How do you grip a protein surface that mixes large aromatic rings with charged side chains? The rings offer greasy surface to bury, while the charges give up water reluctantly unless they find a partner. That is the problem posed by this site on a DUF1488 family protein from Paraburkholderia.

The target sequence: MEAIIEETISEEAPRVLPDKSGVAFCITSGKTSADCVVSIRALEDWFWLPRGADTARVLTTFSDGYGRIRAVAERRVRASSGQHVYLKTDDFRSRG

The starting design, a 91-residue minibinder: QSLRERFKNNPKKAASLALRAVEKLAKRGLLKEFEIRNGERSREFLRNSDDPDELADLALEIAKVIARKSGLPVDDRSILEAVIKIAEEAQ

In silico complex, binder last:
């Protein structure tokens, strides 16, 4: 084998759901992974997404806010021990 | 060293700088209503958090938004330069 030691990490790209209700993404924390969705309403309420934004703007907004979104998702995964997490507007309040 | 790591070293300063740039844009009438609201929510978050990761992530998010509004790429150098330029502009 050549010096390329690590295969390309297959990190699922975030995608806007077909019904445009949210952005699907995956988080991996060591041995744990979870399938997550963040609602469009949460992005509009807590991030920099205008109403009626197209797919490209939604993904840009998600990317810019990913650090905060991932932190909330990780807390929800730990709290529920679930592998499927849906993030709503209320999940971005200080206390949930 | 990534920009996020630099922000994490001085998280309140980083978040304050990013929010100063937002304030400058607002004073110039360059923000829509939802952007003004998000700036207000971000200032409240800054007042209520001492978590370096949260503040670094907030600062980074705002810096990227500012760079995009300025037509700039969102690599670490470009976003930092955009924020500093706007935050330090004379009125």
């Amino acid at each position: 084998m050549e010096a390329i030691i690590e295969e390309t990490i297959s990190e699922e790209a975030p995608r806007v759901l077909p019904d445009k209700s949210g952005v699907a993404f995956c988080i991996t924390s060591g041995k744990t992974s979870a399938d997550c969705v963040v609602s469009i309403r949460a992005l509009e309420d807590w991030f920099w997404l205008p109403r009626g934004a197209d797919t490209a703007r939604v993904l840009t907004t998600f990317s810019d806010g990913y650090g905060r979104i991932r932190a909330v998702a990780e807390r929800r995964v730990r709290a529920s021990s679930g592998q499927h997490v849906y993030l709503k507007t209320d999940d971005f309040r200080s206390r949930g | 060293q990534s920009l996020r790591e630099r922000f994490k070293n001085n998280p309140k300063k980083a978040a304050s700088l990013a929010l100063r740039a937002v304030e400058k844009l607002a004073k110039r009438g360059l923000l829509k209503e939802f952007e003004i609201r998000n700036g207000e929510r971000s200032r409240e978050f800054l007042r209520n958090s001492d978590d370096p990761d949260e503040l670094a992530d907030l600062a980074l998010e705002i810096a990227k938004v500012i760079a995009r509004k300025s037509g700039l790429p969102v690599d670490d150098r470009s976003i930092l330069e955009a924020v500093i330029k706007i935050a330090e502009e004379a009125q």

The binder's helix 3 lies along target residues D45 to P50, which include the aromatic run W46, F47 and W48. Helix 4 reaches across to the target's D64 and R68. Each variant makes its swaps in the best binder so far, called the template. All structures and binding outcomes here come from computation, not measurement.

On a budget that only covers improved binders, does D to N at position 57 qualify?

Prediction: It doesn't; binding goes down. The binder's D57 rests against target G67. Asparagine keeps that contact and adds a hydrogen bond to the glycine's backbone, so the contacts don't explain the drop. Losing a negative charge near target R68 may matter.

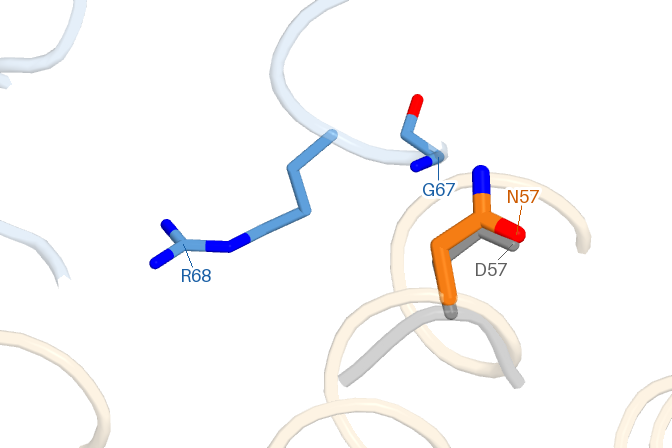
D to N at position 57, with the old side chain gray, the new one orange, and target G67 and R68 blue. Each close-up shows one of several predicted models, with close polar atoms joined by dashes; the text follows the consensus of the predictions, so the two can differ.

Suppose we swap F to W at position 34, R to A at 41 and L to F at 58. Is that an upgrade?

Prediction: No, a steep downgrade. In the template, F34 lies against target W48, L49 and P50, R41 hydrogen-bonds to the backbone of target D45, and L58 meets target R68. The variant has no reliable pose, so added bulk and a lost bond both remain suspects.

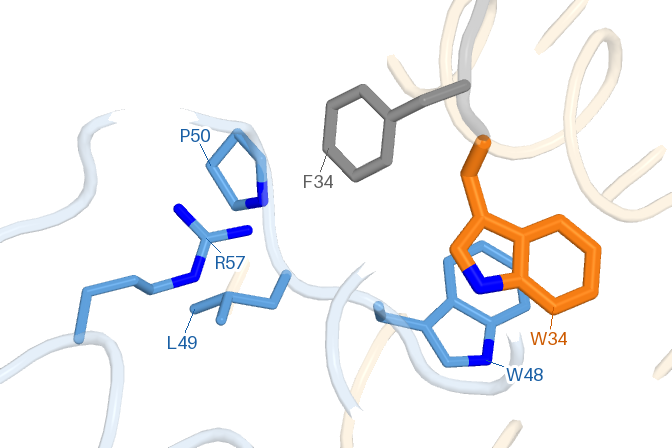
F to W at position 34, overlaid on the template's pose beside target W48, L49, P50 and R57.

Will D to Y at position 57 and E to W at 61 let the binder engage more strongly?

Prediction: No, far less strongly. The binder's D57 and E61 sit against target G67 and G65 respectively, and E61 forms a salt bridge with target R68. Two big rings may not fit so close to the target's backbone, though their placement is uncertain.

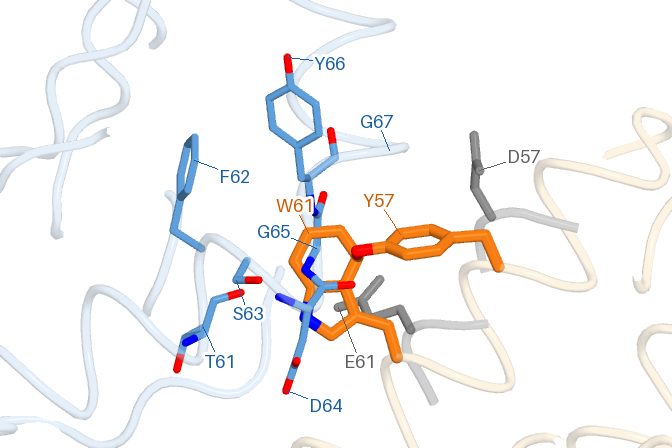
The swaps at positions 57 and 61, overlaid on the template's pose near target D64, G65 and G67.

Would a variant with E to Y at position 35 and R to Y at 41 bind better or worse than the template?

Prediction: Much worse. The binder's E35 leans on target W48, and its R41 on target W46. Tyrosines can pair well with tryptophans, but no convincing arrangement emerges here, and neither swap can be singled out.

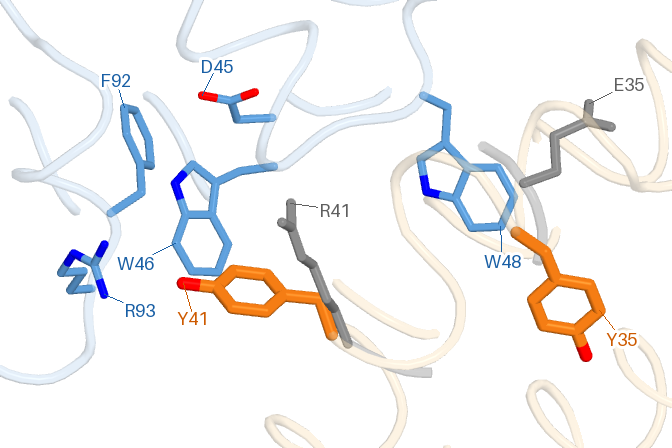
Tyrosine swaps at positions 35 and 41, overlaid near target D45, W46 and W48.

Claim: R to M at position 41, L to I at 58 and R to Y at 68 leave binding about the same. True or false?

Prediction: False; the variant binds far worse. The binder's R68 forms a salt bridge with target D64, which tyrosine cannot reproduce. Contacts with target W46 and R68 are also at stake through the other swaps, and the new geometry is too uncertain to assign blame.

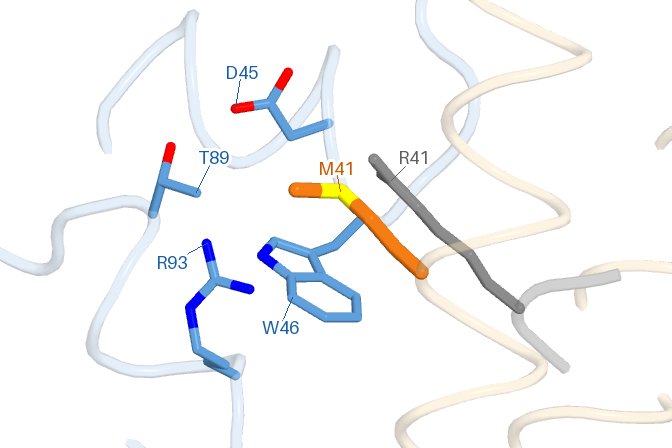
R to M at position 41, with target D45, W46, T89 and R93.

Is a variant with E to I at position 35, S to P at 42 and K to A at 64 worse than the template?

Prediction: Yes, much worse. The binder's E35 touches target W48, its S42 only grazes that ring, and its K64 lies against target D64. No dependable pose remains. Proline could distort helix 3, while alanine removes a positive charge beside an acid.

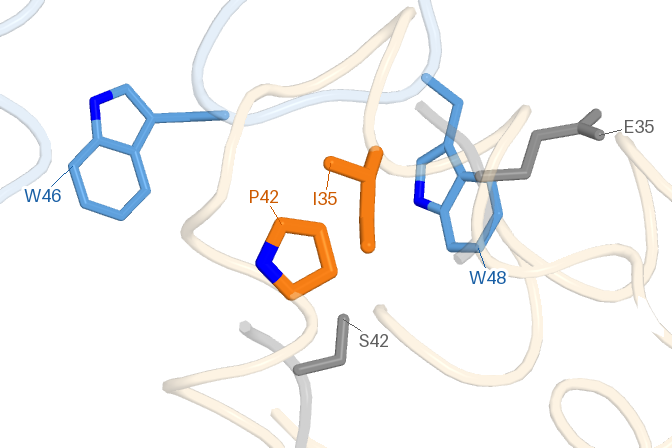
E to I at position 35 and S to P at 42, overlaid near target W46 and W48.

If only improvements make the budget, does K to R at position 85 qualify?

Prediction: It qualifies; binding goes up. This position is on the binder's helix 5, where neither lysine nor arginine holds a lasting contact with the target, so the interface offers no explanation. R85 joins the template.

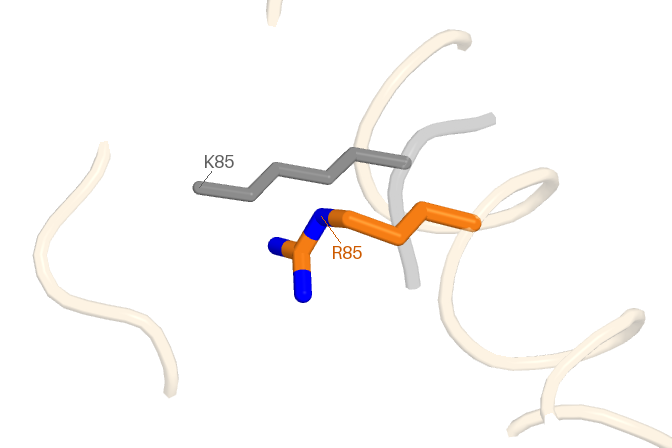
K to R at position 85, with no target residue near enough to draw.

Suppose the swaps are N to Q at position 38, E to Q at 54 and E to P at 61. Would that be an upgrade?

Prediction: No, a large downgrade. The template's N38 sits against target W48, while its E54 and E61 pair with target R75 and R68. The variant cannot be placed with confidence. It gives up both charges and puts proline in helix 4, any of which could hurt.

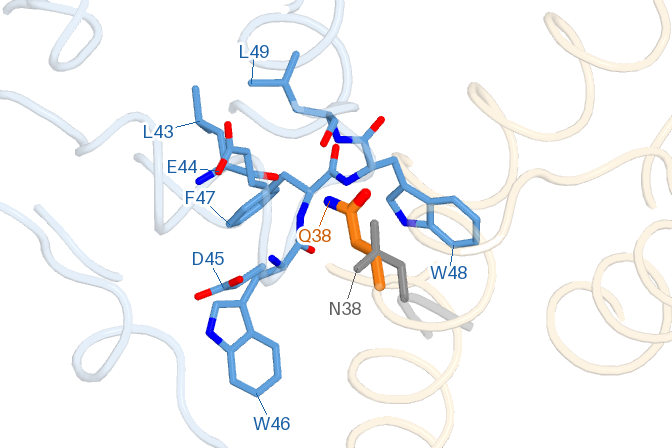
N to Q at position 38, overlaid beside target residues L43 to L49.

Will E to M at position 35, L to I at 58 and R to W at 68 strengthen the binder's hold?

Prediction: No, they weaken it greatly. The original residues meet target W48, R68 and D64 respectively, and where their replacements settle is unclear. Removing the salt bridge to target D64 is again a plausible contributor.

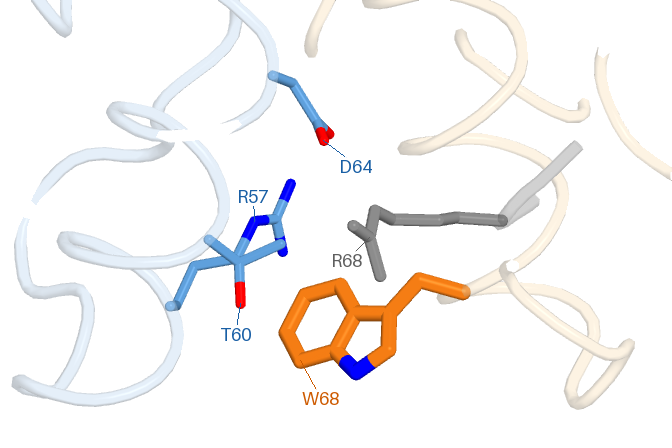
R to W at position 68, overlaid near target R57, T60 and D64.

Would a variant with only R to E at position 41 bind the target better or worse than the template?

Prediction: Far worse than the template. The binder's R41 rests on target W46, close to the acidic target D45. Glutamate yields no trustworthy pose, but repulsion between like charges is a reasonable inference.

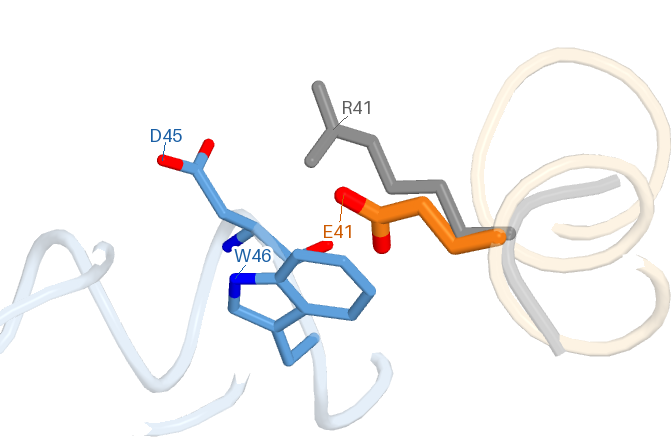
R to E at position 41, overlaid beside target D45 and W46.

Claim: a variant with R to K at position 41, L to I at 58 and E to R at 61 binds about as well as the template. True or false?

Prediction: False; it binds much worse. Lysine keeps the charge beside target W46, and isoleucine stays greasy beside target R68. Position 61, however, turns from that arginine's salt-bridge partner into a like charge. That could be the trouble, though there is no firm structure to check.

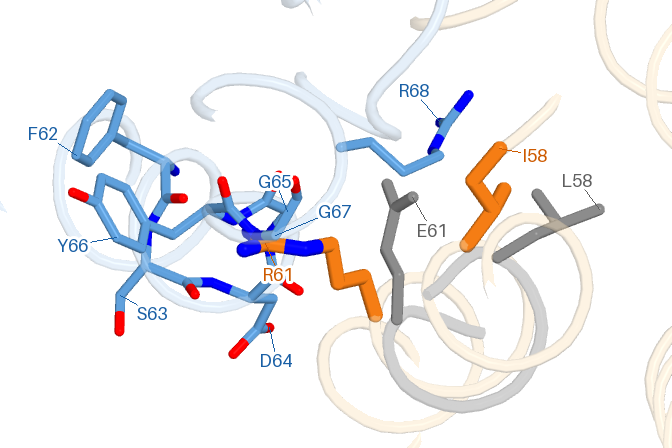
L to I at position 58 and E to R at 61, overlaid near target D64, G65 and R68.

Is binding worse with R to K at position 41, S to L at 42 and K to R at 64?

Prediction: Yes, far worse. The charges facing target W46 and D64 are preserved, while a larger side chain replaces the serine skimming target W48. Crowding or altered side-chain reach might be responsible, but the complex is too poorly defined to say.

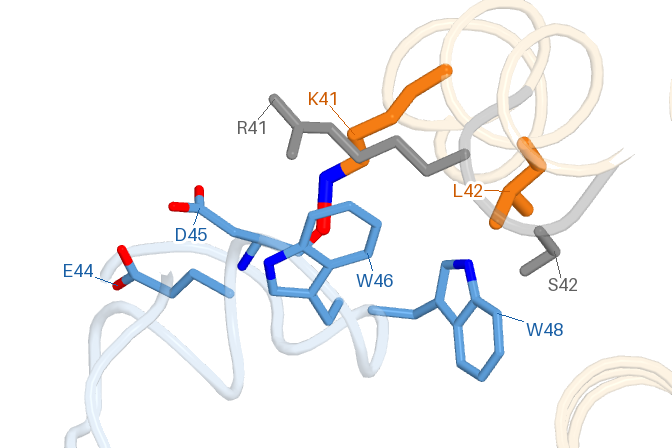
R to K at position 41 and S to L at 42, with target E44, D45, W46 and W48.

With room in the budget only for better binders, does R to S at position 41 plus E to D at 54 qualify?

Prediction: It qualifies; binding goes up. The binder's S41 still touches target W46 and hydrogen-bonds to the backbone of target D45, while its D54 keeps the salt bridge to target R75. Elsewhere, binder N38 gains a hydrogen bond to the backbone of target W46, and binder E44 now touches that tryptophan and pairs with target R93. Shorter side chains may let the surfaces settle closer, though neither swap is tested alone. Both enter the template.

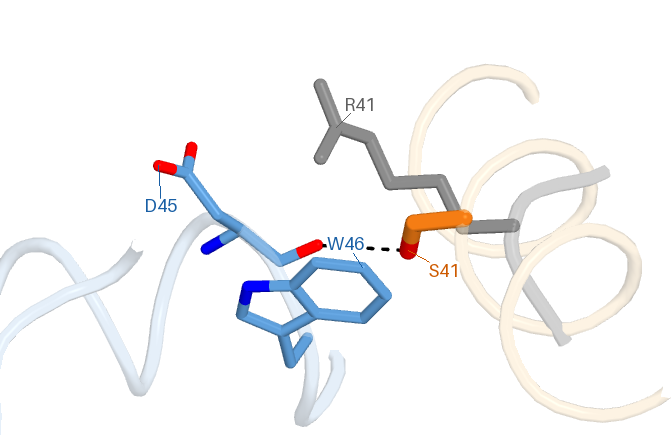
R to S at position 41, with target D45 and W46.

Suppose we swap S to D at position 42 and D to N at 57. Is that an upgrade?

Prediction: No, a major downgrade. Where serine only brushes target W48, the binder's D42 hydrogen-bonds to it, and its N57 touches target R68 as well as G67. But binder N38 loses its bonds to the backbone of target F47 and W48. That may be a poor trade, and the swap at 57 is already predicted to hurt on its own.

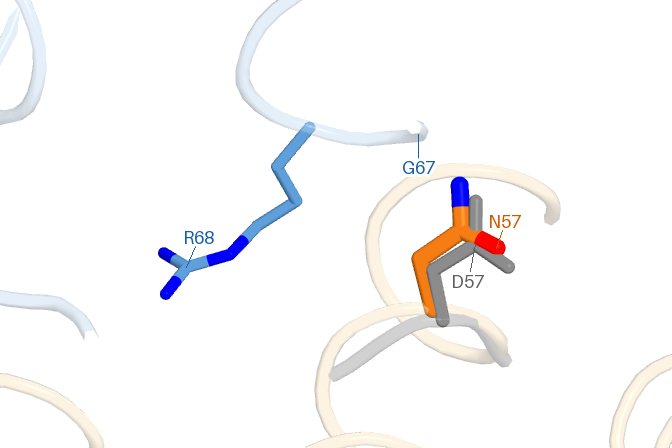
D to N at position 57 near target G67 and R68, with the old binder overlaid on the new pose.

Will N to V at position 38, D to Y at 57 and L to Q at 58 let the binder engage more strongly?

Prediction: No, much less strongly. The template's N38 hydrogen-bonds to the target backbone at E44, W46, F47 and W48, something valine's side chain cannot do. The residues facing target G67 and R68 change too, and without a credible pose the causes stay tangled.

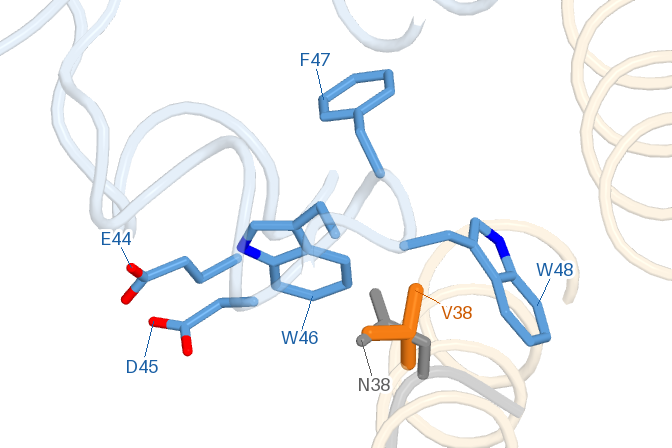
N to V at position 38, overlaid beside target residues E44 to W48.

Would a variant with F to R at position 34 bind better or worse than the template?

Prediction: Much worse. The binder's F34 covers target W48, L49 and P50, whereas the arginine variant finds no clear fit. This nonpolar patch probably prefers a ring, and nearby target R57 may repel the added charge.

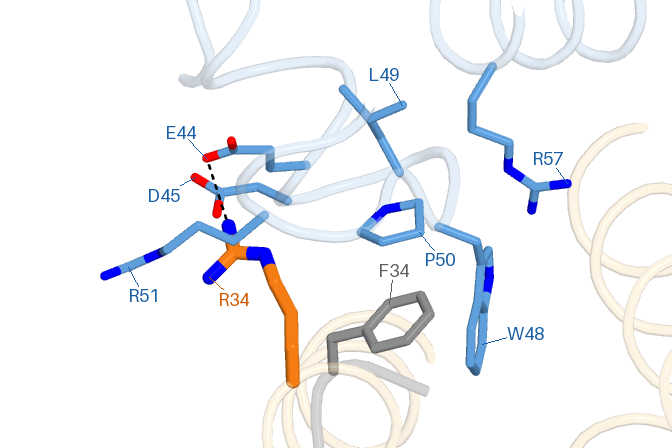
F to R at position 34, with target W48, L49, P50 and R57.

Claim: A to V at position 15, F to Y at 34 and E to L at 61 leave binding about unchanged. True or false?

Prediction: False; the variant binds better. The binder's Y34 keeps the ring contacts and adds a hydrogen bond to target R57. Its L61 gives up glutamate's salt bridge to target R68 and nestles against target F47, W48 and D64. Position 15 makes no lasting contact either way.

Binder F45 also picks up target W46, R93 and S94, while binder N38 and S41 shed some backbone bonding and binder E44 leaves target W46. Better nonpolar packing may outweigh the losses, but no single swap can take the credit. All three join the template.

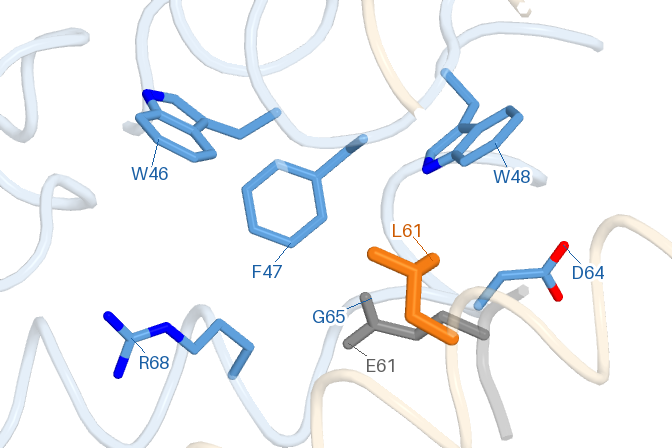
E to L at position 61, with target F47, W48, D64 and R68.

Is a variant with Y to I at position 34 worse than the template?

Prediction: Yes, worse. Isoleucine loses the contacts with target W48, L49 and P50 and the hydrogen bond to target R57, touching target E44 instead. Being greasy is apparently not enough without the ring's reach and flat face.

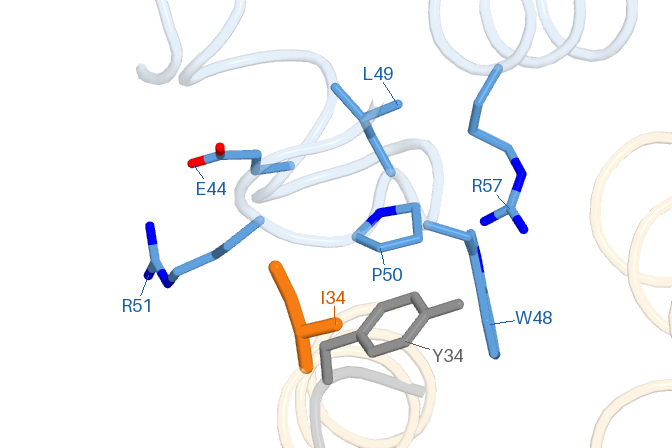
Y to I at position 34, with target E44, W48, L49, P50 and R57.

On an improvements-only budget, do F to P at position 45, S to T at 49 and R to Q at 68 qualify?

Prediction: They don't; binding falls sharply. The template's F45 meets target W46, R68, R93 and S94, its loop residue S49 just reaches target S94, and its R68 pairs with target D64. The new pose is unresolved, but a lost ring, a proline in helix 3 and a missing charge could all contribute.

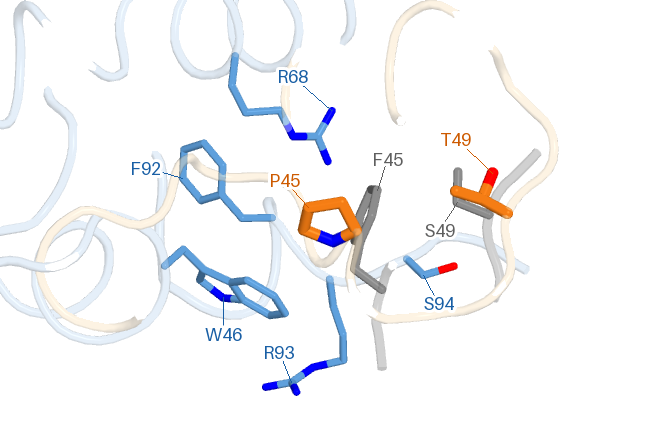
F to P at position 45 and S to T at 49, overlaid near target W46, R68, R93 and S94.

The best design carries A to V at position 15, F to Y at 34, R to S at 41, E to D at 54, E to L at 61 and K to R at 85. It is predicted to bind far better than the start, with a confidently modelled interface.

Its sequence: QSLRERFKNNPKKAVSLALRAVEKLAKRGLLKEYEIRNGESSREFLRNSDDPDDLADLALLIAKVIARKSGLPVDDRSILEAVIRIAEEAQ

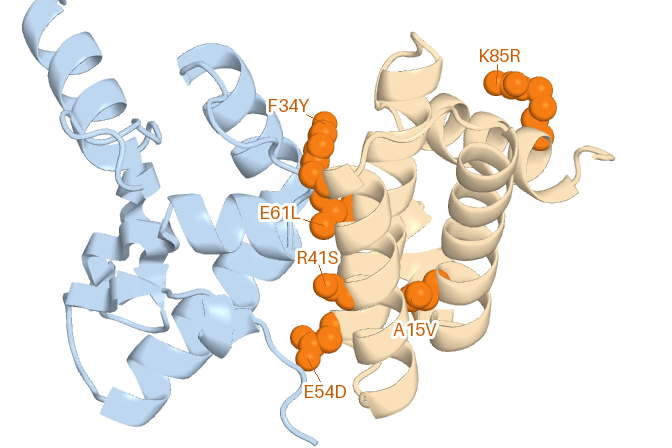
The final complex, with the target pale blue, the binder pale orange and the changed side chains as orange spheres.

So what does this target want? The predictions favor enclosing target W48 with the binder's V22, Y34, E35, N38, L61, I62 and V65. Position 34 does best with a phenylalanine or tyrosine ring. The best design also uses asparagine at 38 to hold the target backbone, a small serine at 41 and phenylalanine at 45 against target W46, and leucine at 61, though the evidence for these comes from combined swaps.

Around that core, the predictions favor matched charges: binder D51 and D54 toward target R75, binder D54 and D57 near target R68, and binder K64 and R68 toward target D64. They argue against arginine or isoleucine at 34, glutamate at 41 and asparagine at 57. Less directly, they also warn against prolines in the contacting helices, losing the binder's arginine at 68, and swaps that cost binder N38 its hold on the target backbone.